The starting design is a 117-residue nanobody against a bacterial HicB-like antitoxin domain-containing protein. All structures and binding effects here are computed, not measured, and may be mistaken.

Target: MKIEYPAIFDPADEGGYTITFSDFPEAISEGDTIEEANYNAIEVLDLTLKSRMEDNEIIPLPHSESGGNVHMIAPDVNIQAALLVKLNRGDRKFSDLARTLGTSWPAVSRLEDPKHWPSLRQLDKIAAALGKRLVLSLE

Starting binder: QLQLVESGGGLVQAGGSMRLSCAASGFTLKYYAGWHRQAPGKQRELVAKILNRATFYDDSVKGRFTISRDNTKNTVYLQMNSLKVEDTAVYYCAALVREDGTVDRYWGQGTQVTVSS

Modelled complex:
């Protein structure tokens, strides 16, 4: 699972781009250049995801989309890590995962908190407990 | 220095109206602003939020409260109508600010709202 969401960069009448996310109606921004639009898309996505996670609102599953105006946007890495755990855990209990990992359920639950910065070891262990393999890349 | 300053609270009779204001300094209220409240002995709860143009309201205040933002004054408002005794709480303004790969939530000091029967 790759934590990214499609953004639409629509050319604006005055130049630049209007940025929208089909998965997040509240996530609207703009940019004067492609580079600025990419930066601002990350910013508005981060703010939207942080708000929804803190308020226990639904987070749509990541999906891929293609098109001339479509840009796939990933949030900041701490939010990516939290969502990887959250979305792959599904309906499993924290206590069941904690028992598998030999740790406490609060320690497992913190892995879904975007304020927490887990170690690579913690991410590797939770991925294995979920029957997954952690794969890292730089783009 | 980042600050949020609430104003407009006080004593009001049930059925009355009140408008809270929250002015930001040191940053721009661009995307996220919200109002939370905390009654004595209870946890702080979300009342309303505005993210860009989208609004959200807790079910207990829908149709009675309206959140709005004036970008020229860098201020967010909470218009409270048809107030009930159960609306009595300290009301807190909140903002989310993104800095160098992190998003942090900032709180005001709060303003007391007391609704008498």
């Amino acid at each position: 699972m790759k934590i990214e969401y499609p953004a639409i960069f629509d050319p604006a009448d005055e130049g630049g781009y209007t940025i929208t996310f089909s998965d997040f109606p509240e996530a609207i921004s703009e940019g004067d250049t492609i580079e600025e639009a990419n930066y601002n898309a990350i910013e508005v996505l981060d703010l939207t995801l942080k708000s929804r996670m803190e308020d226990n609102e639904i987070i749509p599953l990541p999906h891929s989309e293609s098109g001339g105006n479509v840009h796939m946007i990933a949030p900041d890495v701490n939010i990516q890590a939290a969502l990887l755990v959250k979305l792959n855990r599904g309906d499993r209990k924290f206590s069941d995962l904690a028992r598998t990992l030999g740790t406490s359920w609060p320690a497992v639950s913190r892995l879904e908190d975007p304020k927490h910065w887990p170690s690579l070891r913690q991410l590797d262990k939770i991925a294995a407990a979920l029957g997954k393999r952690l794969v890292l890349s730089l783009e | 220095q980042l600050q949020l300053v609430e104003s407009g609270g006080g004593l009001v009779q049930a059925g009355g109206s009140m408008r809270l204001s929250c002015a930001a300094s040191g940053f721009t209220l661009k995307y996220y602003a919200g109002w939370h409240r905390q009654a004595p002995g209870k946890q702080r709860e979300l009342v309303a939020k505005i993210l860009n143009r989208a609004t959200f309201y807790d079910d207990s205040v829908k149709g009675r409260f309206t959140i709005s933002r004036d970008n020229t004054k860098n201020t967010v408002y909470l218009q409270m109508n048809s107030l009930k005794v159960e609306d009595t709480a300290v009301y807190y303004c909140a903002a989310l600010v993104r800095e160098d790969g992190t998003v942090d939530r900032y709180w005001g000091q709060g303003t007391q709202v007391t609704v008498s029967s």

Numbering runs sequentially along each chain, with no antibody scheme. The binder sits across a target helix: its Tyr31, Leu51 and Val103 together cover target Val44, Leu47 and Thr48. Around this patch, binder Lys49, Arg98 and Arg105 form salt bridges with acidic target side chains. Each mutant is built on, and compared with, the best design so far, called the working design.

## Mutant 1: p.Tyr31Asp

Aspartate at this CDR1 position ranks worse. The tyrosine hydrogen-bonds to target Ser29 and lies against Val44 and Leu47, whereas the mutant cannot be placed reliably. A carboxylate is probably unwelcome beside these hydrophobic residues and target Glu43.

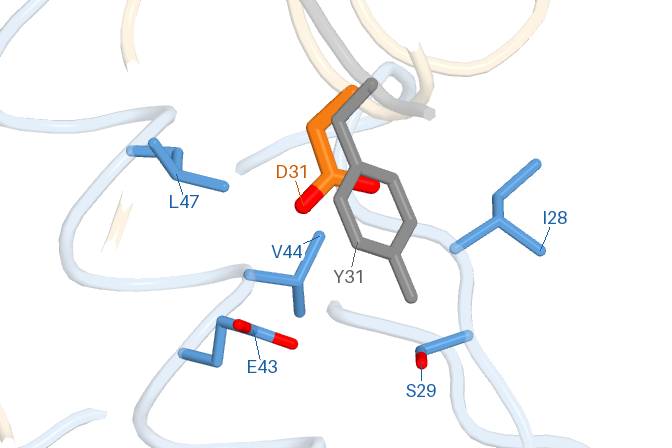
The p.Tyr31Asp mutant laid onto the earlier pose, with the old side chain gray, the new one orange, and target Ser29, Glu43, Val44 and Leu47 blue. These views use one predicted model apiece and draw its polar contacts as dashes; the text follows the consensus of the predictions, so the two can differ.

## Mutant 2: p.Arg98Val

Predicted binding is weaker with valine here in CDR3. The arginine rests against target Glu43 and Asp46 and forms salt bridges with Asp46 and Asp76. Valine has neither the reach nor the charge for that, which may be why no dependable pose emerges.

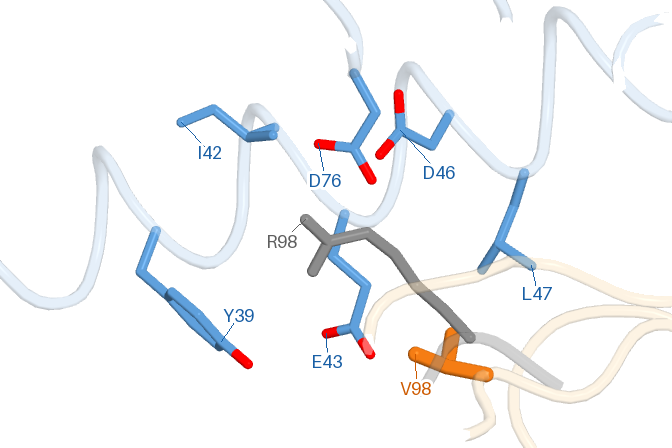
The p.Arg98Val site, with target Glu43, Asp46 and Asp76.

## Mutant 3: p.Ala54Val and p.Val103Leu

The pair ranks better and becomes the working design. In CDR2, Val54 settles against target Glu26, which alanine only grazes. In CDR3, Leu103 keeps valine's contacts with target Asp46, Leu47 and Lys50, including a backbone hydrogen bond to Lys50. The pose shifts, bringing binder Leu96 onto target Leu47 and pairing binder Arg98 with target Glu43. Fuller packing plausibly helps, but neither mutation can be credited alone.

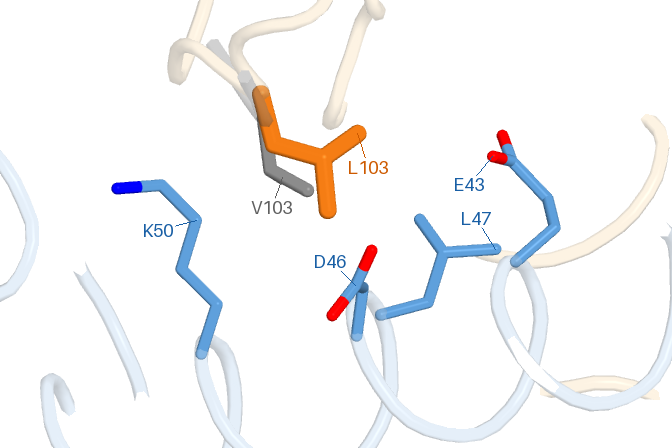
The p.Val103Leu site, with target Asp46, Leu47 and Lys50.

## Mutant 4: p.Tyr31Lys

Lysine is predicted to stabilize the complex and is carried forward. In the shifted pose, the tyrosine touches only target Leu47. Lysine keeps that contact and takes over the salt bridge to target Glu43 from binder Arg98. Binder Lys49 also switches partners, from target Asp55 to Glu26. A flexible chain with a polar tip seems to suit this boundary between hydrophobic and acidic surface.

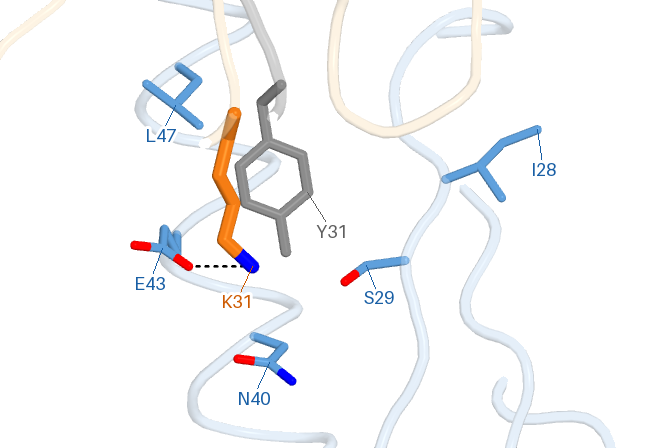
The p.Tyr31Lys site, with target Ser29, Glu43 and Leu47.

## Mutant 5: p.Lys31Asn

Asparagine ranks about the same, so Lys31 stays. Contact with target Leu47 survives while the salt bridge to Glu43 disappears, suggesting that lysine's advantage over tyrosine does not depend on that bridge.

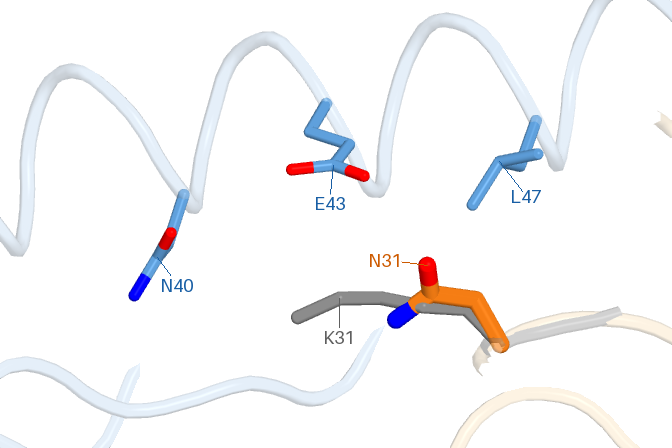
The p.Lys31Asn site, with target Asn40, Glu43 and Leu47.

## Mutant 6: p.Lys31Asn and p.Tyr32His

Together these leave predicted binding essentially unchanged, and neither is kept. Binder Asn31 again touches only target Leu47, while His32 replaces tyrosine's packing against target Ser51 with a hydrogen bond. Among other adjustments, binder Lys49 returns from target Glu26 to Asp55. The exchanges appear to balance.

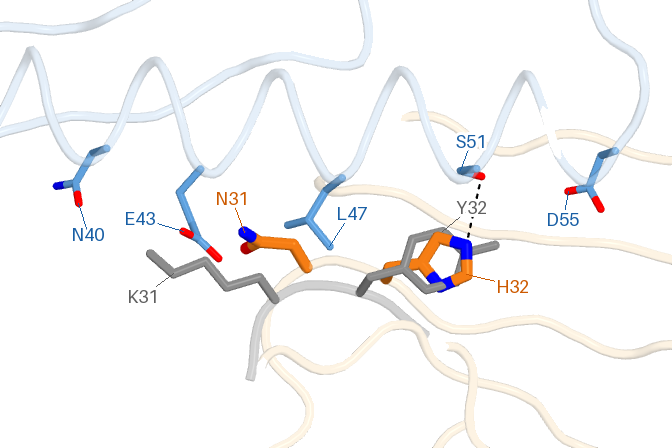
The p.Lys31Asn and p.Tyr32His sites, with target Glu43, Leu47, Ser51 and Asp55.

## Mutant 7: p.Lys31Phe

Phenylalanine is predicted to destabilize the complex. The ring meets target Leu47 but not Glu43, and binder Lys49 loses its salt bridge to target Glu26. Since asparagine gives up Glu43 without penalty, the likelier problem is a bulky nonpolar ring at a partly polar site.

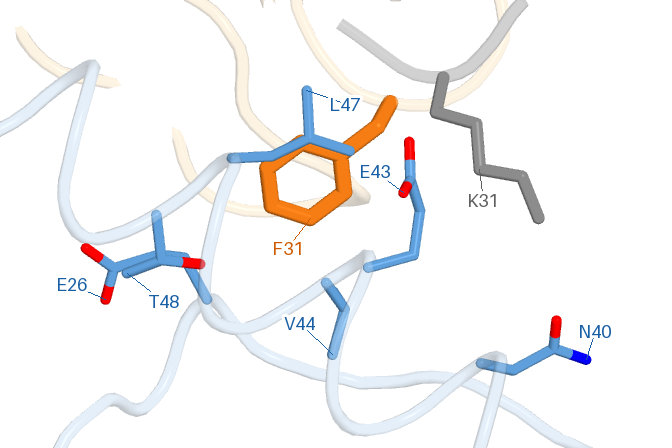
The p.Lys31Phe site, with target Glu43, Val44 and Leu47.

## Mutant 8: p.Arg98Glu

This charge reversal ranks far worse. Arginine's salt bridges to target Asp46 and Asp76 vanish, and glutamate finds no lasting partner, probably because those acids repel it. The pose shifts, and binder Lys31 and Tyr32 lose their packing against target Leu47 and Ser51, respectively.

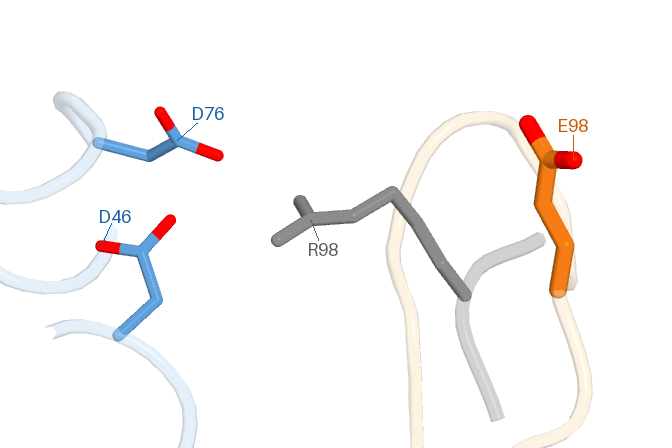
The p.Arg98Glu site, with target Asp46 and Asp76.

## Mutant 9: p.Phe56Val

Predicted binding is stronger with valine at this CDR2 position, and it joins the working design. Phenylalanine has no persistent contact with the target, and valine only brushes target Glu26, while binder Lys49 stops packing against that residue. These contacts do not explain the gain.

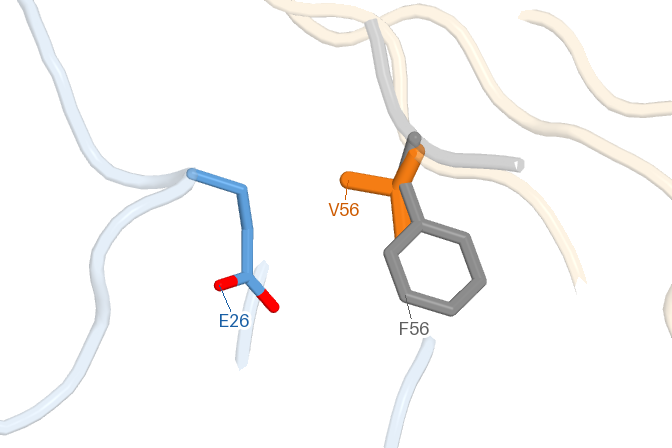
The p.Phe56Val site, with target Glu26.

## Mutant 10: p.Leu51Ser

With serine here in CDR2, the design ranks far worse. Leucine nestles among target Glu26, Val44, Leu47 and Thr48, and without it the binder's placement becomes uncertain. A small hydroxyl side chain presumably cannot fill this largely nonpolar space.

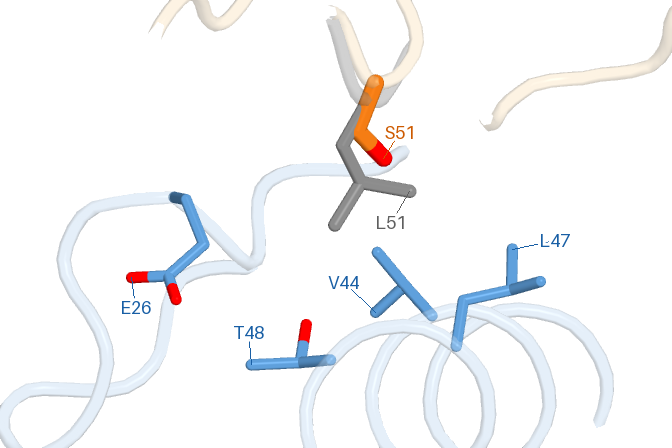
The p.Leu51Ser mutant laid onto the earlier pose, with target Glu26, Val44, Leu47 and Thr48.

## Mutant 11: p.Leu103Phe

The ranking holds level with phenylalanine, and Leu103 remains. The ring keeps target Asp46, Leu47 and the backbone hydrogen bond to Lys50, while trading packing against Lys50 for Glu43. The site seems to have room for a larger hydrophobic group without rewarding it.

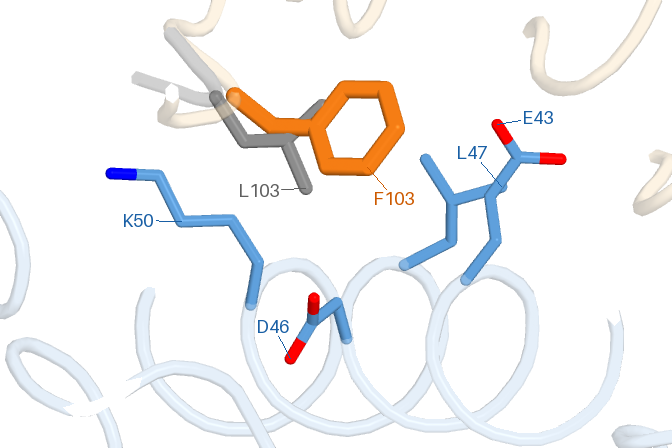
The p.Leu103Phe site, with target Glu43, Asp46, Leu47 and Lys50.

## Mutant 12: p.Lys31Arg

Arginine makes no appreciable difference to predicted binding and is not adopted. Like lysine, it lies along target Glu43 and Leu47, but it hydrogen-bonds to Asn40 instead of forming the Glu43 salt bridge. Several polar side chains apparently serve equally well here.

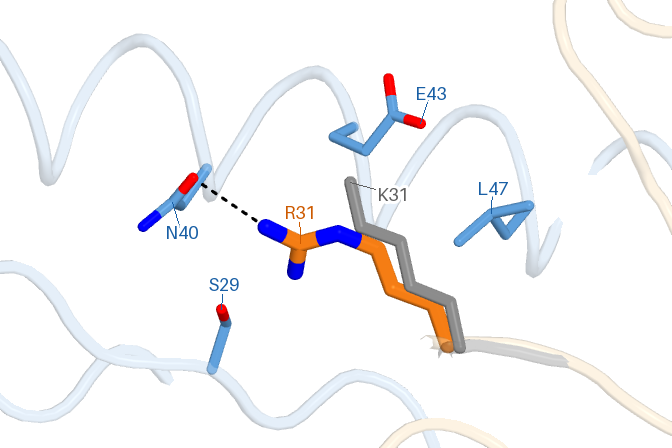
The p.Lys31Arg site, with target Asn40, Glu43 and Leu47.

## Mutant 13: p.Arg105Asn

This CDR3 mutation weakens predicted binding. Arginine forms salt bridges with target Glu54 and Asp55, whereas asparagine only touches and hydrogen-bonds to Glu54. Binder Lys49 also loses its bridge to target Glu26, and binder Leu51 loses contact with target Glu26 and Val44. The charge pairs may help seat the wider interface.

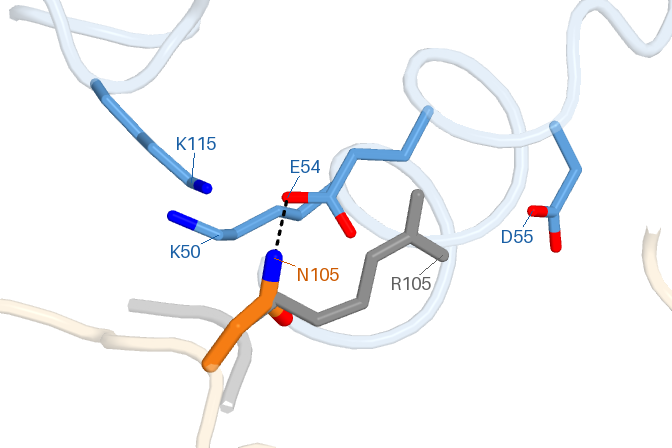
The p.Arg105Asn site, with target Lys50, Glu54 and Asp55.

## Mutant 14: p.Leu103Ile

Isoleucine ranks on a par with leucine, which stays. It keeps target Asp46 and Leu47 and the backbone hydrogen bond to Lys50. As with phenylalanine, packing against Lys50 is lost, so that contact looks dispensable.

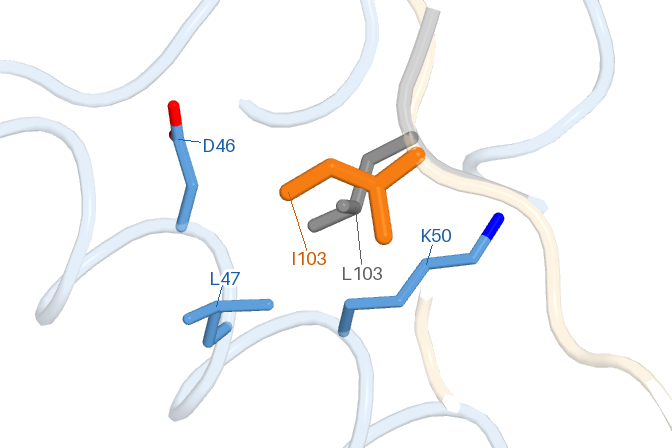
The p.Leu103Ile site, with target Asp46, Leu47 and Lys50.

## Mutant 15: p.Asp100Gly

Glycine at this CDR3 position is predicted to be roughly neutral, and the working design keeps Asp100. Neither residue engages the target consistently, which fits the lack of effect.

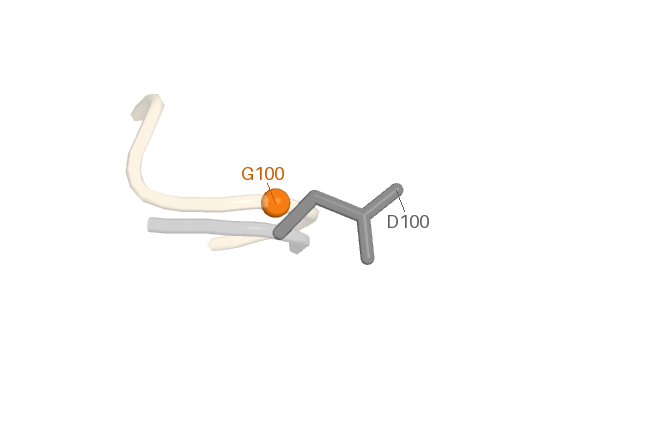
The p.Asp100Gly site, with no target residue near enough to draw.

## Mutant 16: p.Leu103Asn

Predicted binding is far weaker with asparagine. Leucine's contacts with target Asp46, Leu47 and Lys50 all go, including the backbone hydrogen bond, leaving a glancing touch on target Lys115. Binder Arg105 also loses its bridge to target Asp55. Asparagine is close to leucine in size, so polarity is the likely cause.

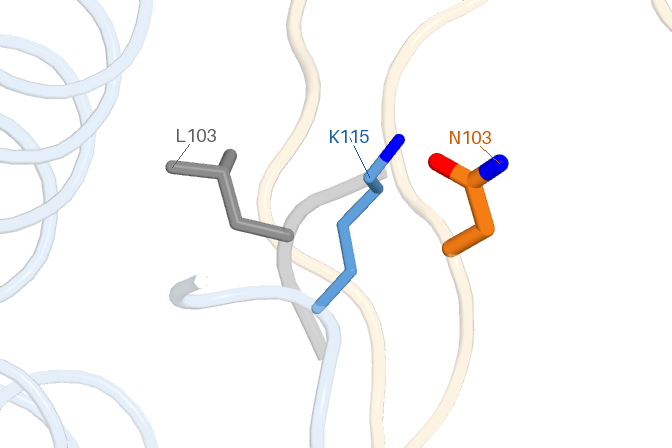
The p.Leu103Asn site, with the old binder laid onto the new pose and target Lys115 drawn.

## Mutant 17: p.Tyr32Gln and p.Lys49Asn

The double mutant ranks far worse. In the working design, Tyr32 and Lys49 both hydrogen-bond to target Ser51, and Lys49 pairs with target Glu26 and Glu57. The mutant adopts a different pose, with Gln32 bonding to the target backbone at Glu26, and Asn49 doing so at Pro25 and Glu26 while touching Ile28. Losing the original polar anchors probably matters, but the two effects cannot be separated.

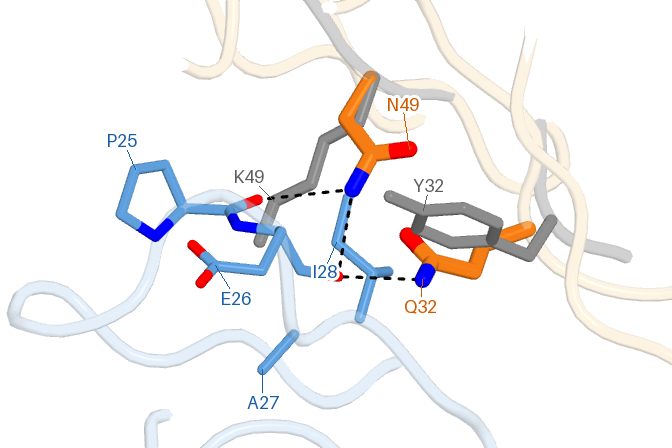
The p.Tyr32Gln and p.Lys49Asn sites, with the old binder laid onto the new pose and target Pro25, Glu26 and Ile28 drawn.

## The final design

The best design overall is mutant 9, which carries p.Tyr31Lys, p.Ala54Val, p.Phe56Val and p.Val103Leu. It ranks far better than the start, and its interface is modelled with confidence.

Final binder: QLQLVESGGGLVQAGGSMRLSCAASGFTLKKYAGWHRQAPGKQRELVAKILNRVTVYDDSVKGRFTISRDNTKNTVYLQMNSLKVEDTAVYYCAALVREDGTLDRYWGQGTQVTVSS

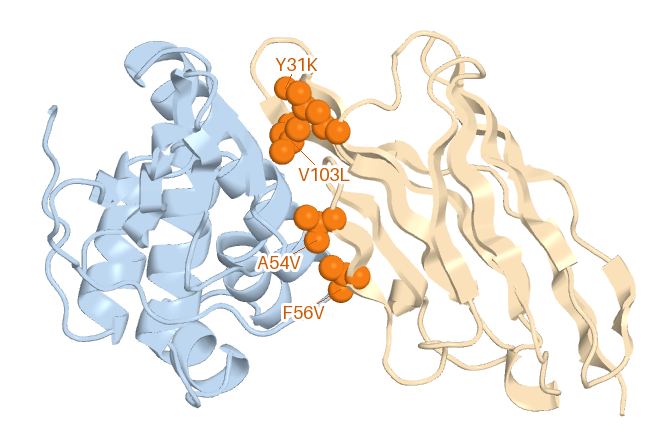
The whole final complex, with the target pale blue, the binder pale orange and side chains that differ from the start as orange spheres.

## What this target wants

The predictions favor a hydrophobic center over target Leu47, bordered by positive charges. Binder positions 51 and 103 supply the center, with leucine at 51 and leucine, isoleucine or phenylalanine at 103. At the border, binder Arg98 pairs with target Asp46 and Asp76, and binder Arg105 with target Glu54 and Asp55. Keeping binder Tyr32 and Lys49 together is also favored, although histidine at 32 is tolerated alongside Asn31.

Binder position 31 does best with a polar, non-acidic side chain: lysine, arginine or asparagine. Valine is preferred to phenylalanine at 56 for unclear reasons, and Val54 has support only in combination with Leu103. The predictions argue against small polar residues at 51 or 103, aspartate or an aromatic ring at 31, and giving up the arginine at 98 or 105, above all for an acid at 98.